# Sequence Changes in a Designed Binder for an RICIN Domain-Containing Protein

The target is the RICIN domain-containing protein from *Phenylobacterium* sp.

Target sequence: MADYRCRIVPYVTTSKYLSVTDEYFGTYKPVLRSIDQGPGTIWRRRDRGPGAFHLIHEGTNHALIWMGGSGLGLLHPDTYQREVDEDFLIFTGDLLDPAPWFALNNNEHDKVVDVDHGRTDENTPVIGFPWNGGDNQKWRMEDA

Starting binder sequence, the first baseline: MLELIREHIERELEIANDRSKVLEVYEKDGKIYVILQDEDGDKWIYEVLLKGRRVDLKLVEVRN

Predicted complex (target, then binder):
Amino acid sequence: MADYRCRIVPYVTTSKYLSVTDEYFGTYKPVLRSIDQGPGTIWRRRDRGPGAFHLIHEGTNHALIWMGGSGLGLLHPDTYQREVDEDFLIFTGDLLDPAPWFALNNNEHDKVVDVDHGRTDENTPVIGFPWNGGDNQKWRMEDA
Amino acid sequence: MLELIREHIERELEIANDRSKVLEVYEKDGKIYVILQDEDGDKWIYEVLLKGRRVDLKLVEVRN
């Protein structure tokens, strides 16, 4: 079955998307970027089950992963070991908030995908951080 | 309470463009569970964890 091609849209800005840095010594890092900058803003969501998926960056073929404990990173699927976590889960949230945005939680840890300090500059880091319900932890998906 | 949990999960699935369906939300032995069905018909049973207003799901079992 084909993956769902999408852009991952932060609440904090309408001009940037979850993306990756330009290549630096064979590596990439998750950041906010404008729609057509660098390796691009398109992700392939590969569903594992209800509300659970892997995210693969289309332009680099690197997976967004939870790096041992608290980190958020990008690795090519052929270059990492099973101790890294590829799973994202959407259900973490505020039971009483009907807002049209979700958190992206790791399946095994108490962290969510977070726009560093809520900044909106090009290349603002996207990190793993404990859930606090802040706007910089709110996301949606948009058909690519 | 159970209806609020169902509404939360349904809303999250909709926002994420996830076609899975909530089959049931129920309480057993003081714990809350949800059964979700994916597009292949498999059933996923999650325990619903509440801490104040915070909701999390923990996978318990998948049935084919």
């Amino acid at each position: 079955m084909a993956d769902y091609r999408c852009r991952i849209v932060p609440y904090v800005t309408t001009s940037k998307y979850l993306s990756v840095t330009d290549e630096y010594f064979g590596t990439y890092k998750p950041v906010l970027r404008s729609i057509d900058q660098g390796p691009g803003t398109i992700w392939r969501r590969r569903d594992r089950g209800p509300g659970a998926f892997h995210l693969i960056h289309e332009g680099t073929n690197h997976a967004l992963i939870w790096m041992g404990g608290s980190g958020l990173g990008l690795l090519h699927p052929d270059t990492y070991q099973r101790e890294v976590d590829e799973d994202f889960l959407i259900f973490t949230g505020d039971l009483l908030d009907p807002a049209p945005w979700f958190a992206l939680n790791n399946n095994e840890h108490d962290k969510v995908v977070d726009v560093d300090h809520g900044r909106t500059d090009e290349n603002t880091p996207v990190i793993g951080f404990p859930w606090n319900g802040g706007d910089n932890q709110k996301w949606r998906m948009e058909d690519a | 309470m159970l209806e609020l949990i169902r509404e939360h999960i349904e809303r999250e699935l909709e926002i994420a463009n996830d076609r899975s369906k909530v089959l049931e939300v129920y309480e057993k032995d003081g714990k809350i569970y949800v059964i979700l069905q994916d597009e292949d018909g498999d059933k996923w049973i999650y325990e619903v964890l509440l801490k104040g207003r915070r909701v999390d799901l923990k996978l318990v079992e998948v049935r084919n």

Every structure and every effect on binding given here is computed by a model; nothing has been measured in an assay.

## 1. I15L

My guess is that I15L greatly weakens binding relative to the baseline. In the starting design, binder residue I15 lies on helix 1 and packs against target residues P100, W101 and F102. The model finds no reliable placement for the variant, so there are no new contacts to compare. Leucine is just as greasy as isoleucine but branches differently, and a shape mismatch is one possible reason. The baseline keeps I15.

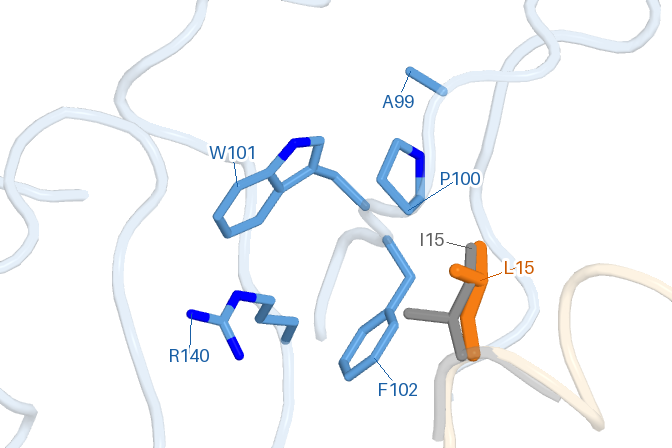
I15L, with the old side chain in gray, the new one in orange and target residues including P100, W101 and F102 in blue. Each close-up shows one of several predicted models, with close polar atoms joined by dashes; a bond that most other predictions lack is treated as absent in the text.

## 2. V55S

What is modeled in this case is V55S, and it appears to impair binding to the target severely. V55 is on strand 4 of the binder, where its backbone hydrogen-bonds with the backbone of target G93 and its side chain packs on L95. The variant gets no dependable pose. Serine is smaller and polar, so it probably offers L95 a poorer apolar partner. V55 stays in the baseline.

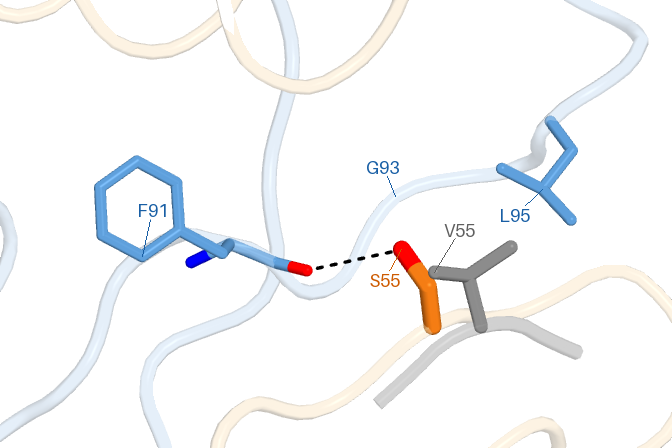
V55S beside target residues F91, G93 and L95.

## 3. A16V

Re: A16V on this binder, it is predicted to bind the target far more loosely. A16 is on helix 1; its backbone hydrogen-bonds to target R45, and its small side chain packs on I90 and F102. Again the model settles on no trustworthy arrangement. Valine is bulkier, and the likely difficulty is room for it between helix and target. The baseline is unchanged.

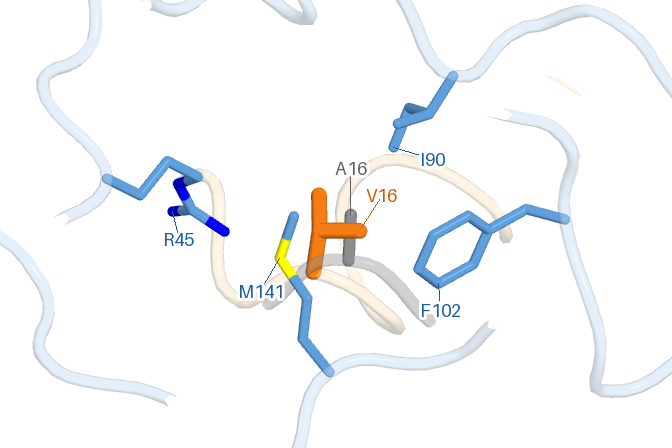
A16V near target residues R45, I90, F102 and M141.

## 4. R11Q and L57M

What R11Q and L57M together do to binding is weaken it greatly, by the model's estimate. R11, on helix 1, packs on target P98; L57, on strand 4, packs on F91. No confident complex emerges for the pair. Glutamine is shorter than arginine and uncharged, while methionine remains apolar but is more flexible than leucine. Either change could be responsible, and nothing here separates them. Neither is kept.

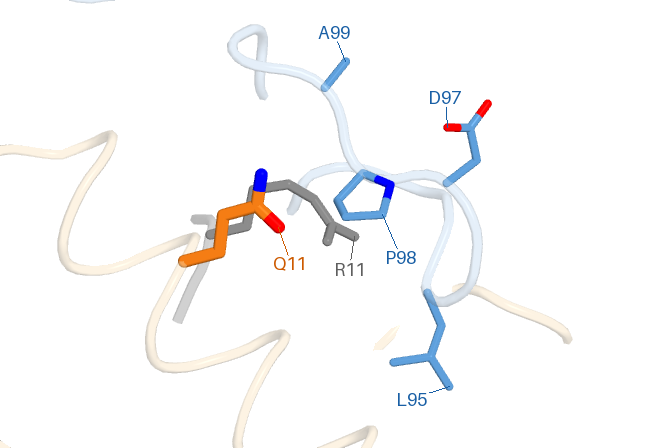
R11Q near target residues L95, D97, P98 and A99.

## 5. E12K and I15L

For the binder in complex with the target, the variant carrying E12K and I15L is predicted to be a strongly affinity-enhancing change. Both residues are on helix 1. E12 packs on target I90 and F91; K12 does the same, and its side chain adds a hydrogen bond to the backbone of W101. L15 covers P100, W101 and F102, as I15 does. The new hydrogen bond plausibly helps. I15L alone fares badly on the starting design, so the leucine is not sufficient by itself, but E12K alone is untested. Both changes enter the baseline.

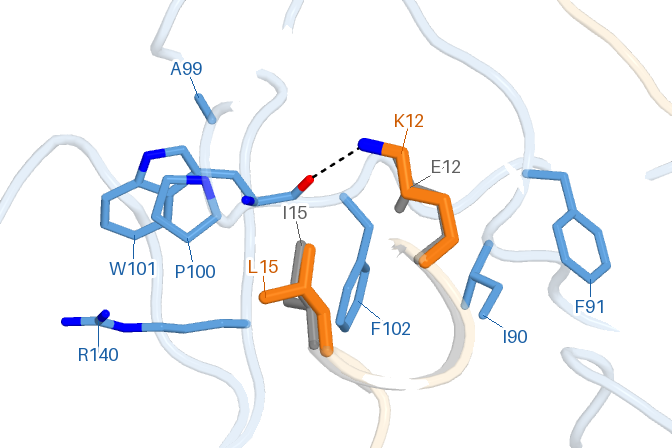
E12K and I15L with target residues I90, F91, P100, W101 and F102.

## 6. I5M and L13K

With I5M and L13K installed, the binder will prove, in the model's view, a far inferior binder. Both positions are on helix 1. I5 only grazes target L95, and M5 packs on it more fully. L13 packs on F91, and K13 still does. A plausible cost is the charge that lysine brings to an apolar contact, though the pair cannot be divided. The baseline retains I5 and L13.

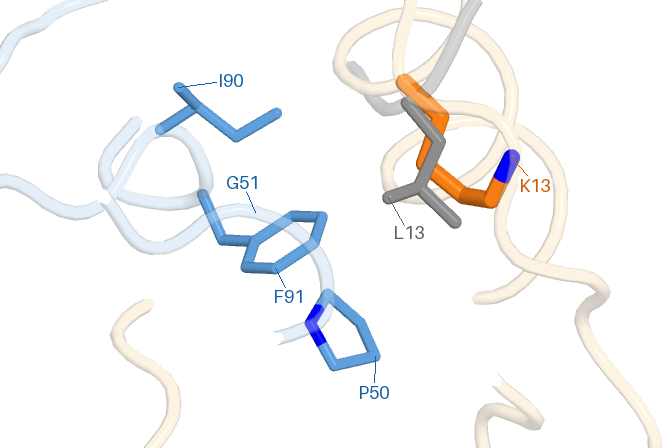
L13K near target residues P50, G51, I90 and F91.

## 7. A16S

My guess is that A16S weakens binding, by a plain rather than a large margin. The backbone hydrogen bond from binder position 16 to target R45 survives, but the side chain no longer packs on I90. Serine is close to alanine in size yet polar, so it probably suits this apolar neighbor less well. K12 gains contact with F102, which does not make up the predicted loss. A16 remains.

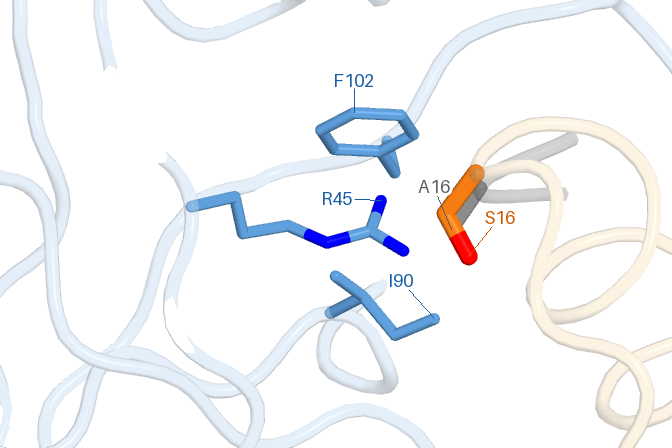
A16S near target residues R45, I90 and F102.

## 8. L4M and L13Y

What is modeled in this case is L4M with L13Y, and it appears to impair binding to the target severely. On helix 1, M4 still packs on target L95, as L4 does. Y13, however, leaves F91 for P50 and G51. Nearby, H8 loses its side-chain hydrogen bond to the backbone of F91, and K12 loses I90. Tyrosine's larger size may cause this rearrangement, but L4M is present too. The baseline does not change.

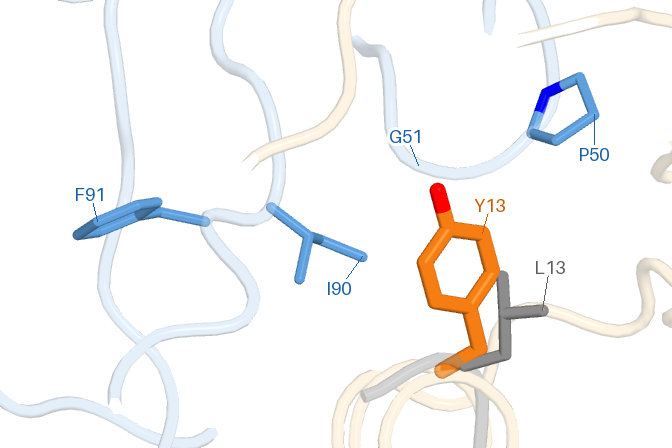
L13Y near target residues P50, G51, I90 and F91.

## 9. D18E

Re: D18E on this binder, it is predicted to bind the target about as well as the baseline. D18 is in the loop after helix 1, where its side chain hydrogen-bonds to the backbone of target G51 while sitting close to the like-charged D47. E18 keeps both features and adds a salt bridge with R45. Perhaps the persisting repulsion from D47 offsets that gain. With no clear advantage, D18 stays.

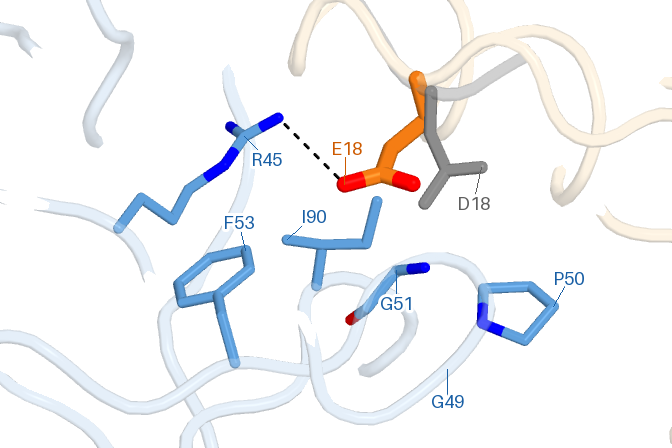
D18E near target residues R45, G49, P50 and G51.

## 10. K12M and A16V

What K12M and A16V together do to binding is weaken it greatly, according to the prediction. On helix 1, M12 packs on target I90 and T92 but loses lysine's hydrogen bond to the backbone of W101. V16 keeps its backbone hydrogen bond to R45 and touches I90, F102 and M141. Next to them, I9 loses F91. More apolar contact at position 16 evidently does not rescue the pair, and the lost polar contact may matter. The baseline keeps K12 and A16.

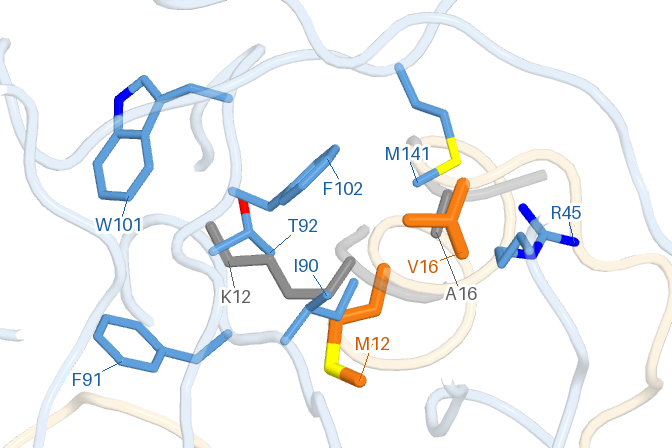
K12M and A16V with target residues R45, I90, W101, F102 and M141.

## 11. L13K and V55D

For the binder in complex with the target, the variant with L13K and V55D is predicted to be a strongly affinity-reducing change. L13, on helix 1, packs on target F91; V55, on strand 4, packs on L95 and pairs backbone to backbone with G93. The model gives no dependable pose. Both changes put a charge where an apolar side chain meets an apolar target residue, a likely handicap, but their shares are unknown. Both original residues stay.

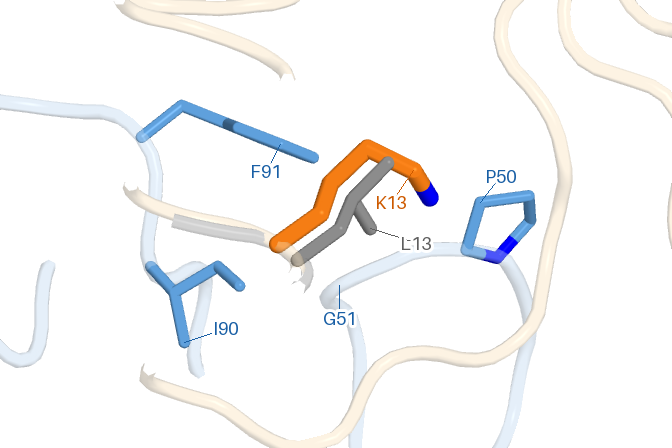
L13K, laid onto the earlier design's pose, near target residues P50, G51, I90 and F91.

## 12. W44Y

With W44Y installed, the binder will prove, by prediction, a superior binder, by a plain margin. W44 is on strand 3 and packs on target G49 and P50; Y44 touches the same two residues. K12, on helix 1, also gains contact with F102. Tyrosine keeps an aromatic face for the proline while being smaller than tryptophan, which may ease the fit, though the contacts explain little of the gain. Y44 joins K12 and L15 in the baseline.

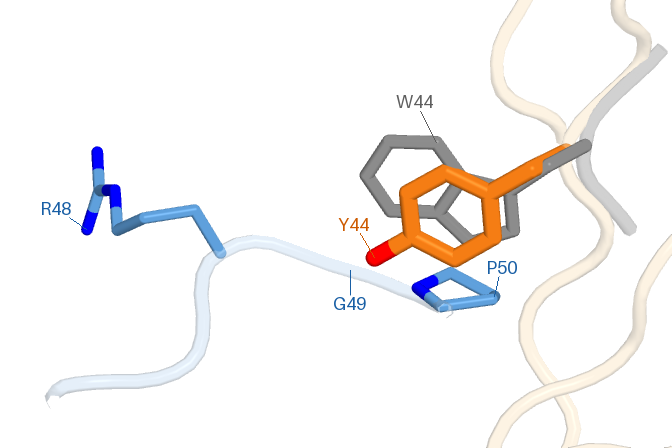
W44Y near target residues R48, G49 and P50.

## 13. E39F

My guess is that E39F weakens binding, by a plain margin. E39 sits in a binder loop at the edge of the interface, with only a marginal approach to target M1. F39 finds no lasting contact at all, so the change probably leaves a greasy ring without a partner. Elsewhere, K12 loses F102 and L13 loses P50. E39 is retained.

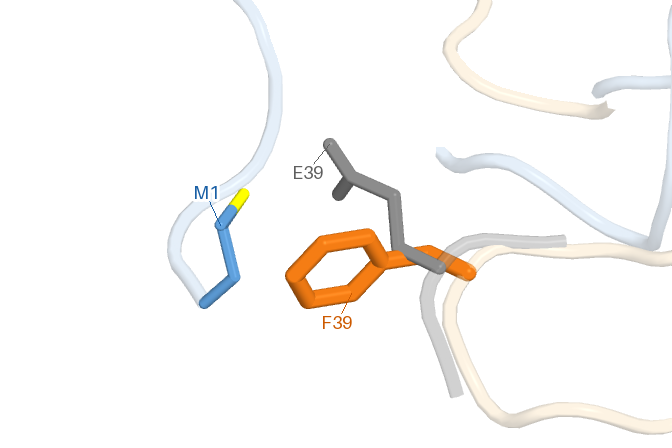
E39F near target residue M1.

## 14. D56Y

What is modeled in this case is D56Y, and it appears to impair binding to the target severely. D56, on strand 4, hydrogen-bonds to target T92. Y56 packs on T92 but no longer makes that hydrogen bond. The likely reason is that a bulky ring replaces a compact, charged partner for the threonine's hydroxyl. The baseline keeps D56.

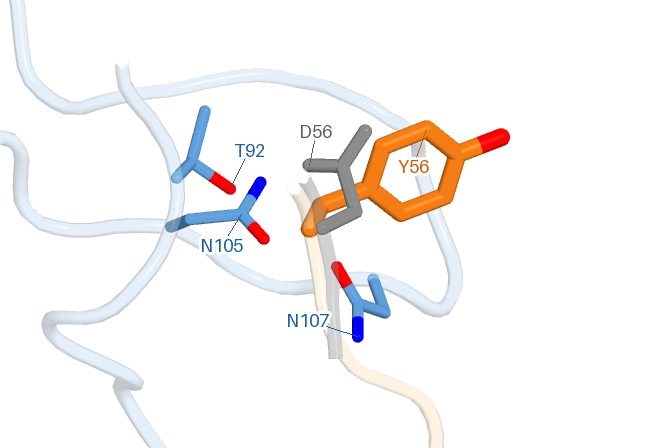
D56Y near target residues T92, N105 and N107.

## 15. R53K and R54L

Re: R53K with R54L on this binder, the pair is predicted to bind the target far more loosely. K53, in the loop before strand 4, preserves R53's salt bridge with target D94, its packing on D94 and L96, and its backbone pairing with L95. L54, on the strand, still packs on W131 but cannot form R54's salt bridge with D110. That lost charge pairing is the clearest difference, though R53K is not cleared. Both arginines remain.

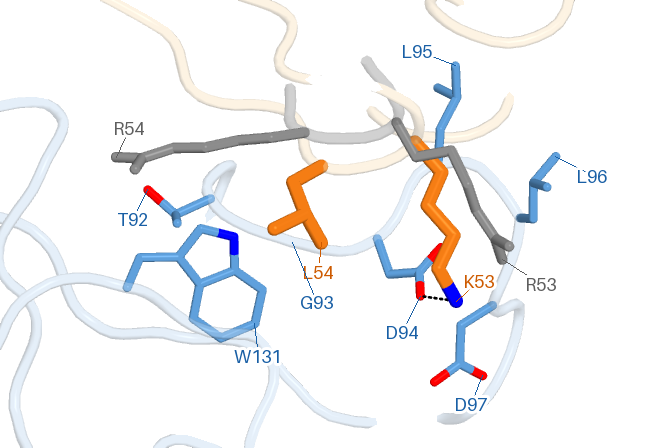
R53K and R54L with target residues D94, L95, L96 and W131.

## 16. Y46R

What Y46R does to binding is weaken it greatly, in the model. Y46 is on strand 3, and its side chain hydrogen-bonds to the backbone of target P50. R46 makes the same hydrogen bond, while L36 on strand 2 loses its packing on F91. Trading a neutral aromatic ring for a long, charged chain may disturb the surroundings, but the contacts leave much of the drop unexplained. Y46 stays.

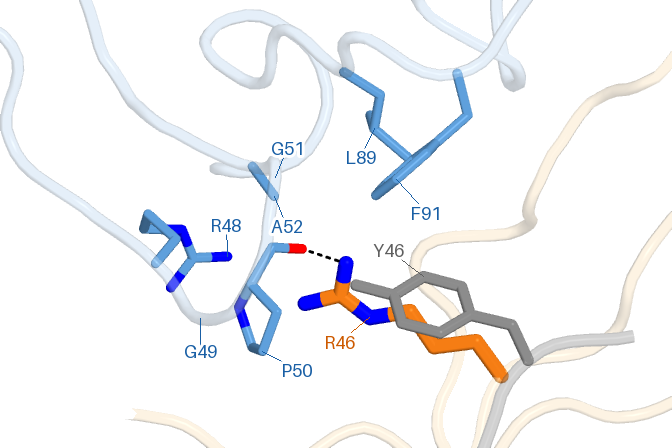
Y46R near target residues R48, G49, P50 and F91.

## 17. K12Q and L15E

For the binder in complex with the target, the variant with K12Q and L15E is predicted to be an affinity-reducing change, by a plain margin. On helix 1, Q12 hydrogen-bonds to the backbone of target I90, F91 and T92 but gives up W101. E15 still touches P100, W101 and F102, now with a charged group among largely apolar partners, a probable drawback. H8 also loses its hydrogen bond to F91. The two changes cannot be separated, and the baseline keeps K12 and L15.

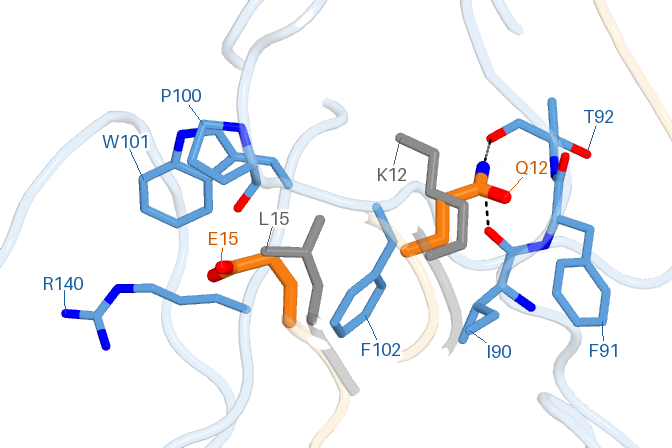
K12Q and L15E with target residues I90, F91, T92, P100, W101 and F102.

## 18. S20D

With S20D installed, the binder will prove, as modeled, an inferior binder, by a plain margin. S20 is in the loop after helix 1 and packs on target P50, as D20 does. L13 loses its own contact with P50. Aspartate places a charge beside an apolar proline, which may be less favorable than a small neutral serine. S20 is retained.

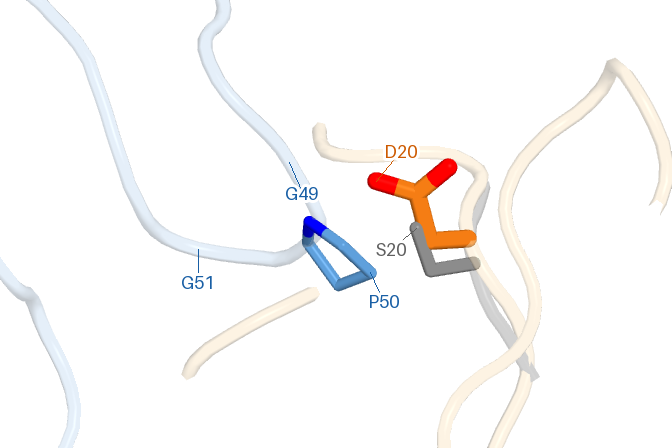
S20D near target residues G49, P50 and G51.

## The final design

The best design overall is the baseline reached with W44Y. It carries E12K, I15L and W44Y, and is predicted to bind far better than the starting design.

Final binder sequence: MLELIREHIERKLELANDRSKVLEVYEKDGKIYVILQDEDGDKYIYEVLLKGRRVDLKLVEVRN

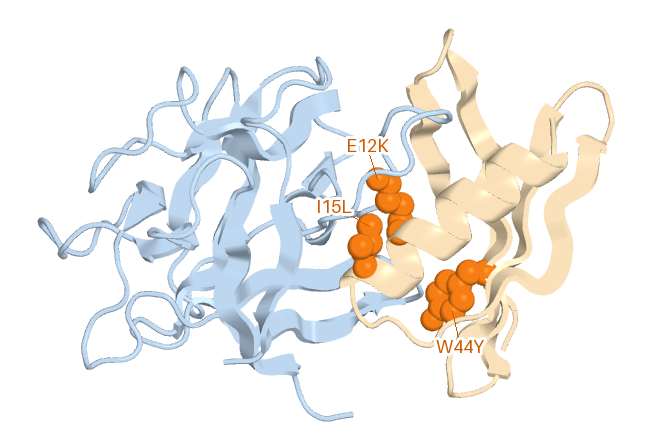
The whole final complex, with the target in pale blue, the binder in pale orange and the side chains that differ from the start as orange spheres.

## What this target wants from a binder

The predictions favor a helix that lays apolar side chains over target F91, L95 and the P100–F102 stretch. Position 13 looks best as leucine: lysine and tyrosine both accompany large losses, though always beside a second change. Position 15 favors leucine when K12 is present; leucine without K12 does poorly, and glutamate comes with a loss in a paired variant. Lysine at 12 can reach the backbone of W101, and the variants that replace it, each paired with another change, fall behind. Position 16 wants alanine, since serine costs something and valine appears only in much weaker variants.

On the strands, position 55 favors a valine against L95, and position 56 an aspartate that hydrogen-bonds to T92. R54 pairs with D110, and its loss is suspect but not isolated. Near P50, tyrosine is favored at 44 and 46, and a small neutral serine at 20. At position 18, aspartate and glutamate are predicted to serve equally.

What to avoid is a charge facing the apolar patches, extra bulk at position 16, and a greasy residue at position 39, where the target offers it no partner. Retained contacts alone are a poor guide: several variants keep most of theirs and are still predicted to bind much less well.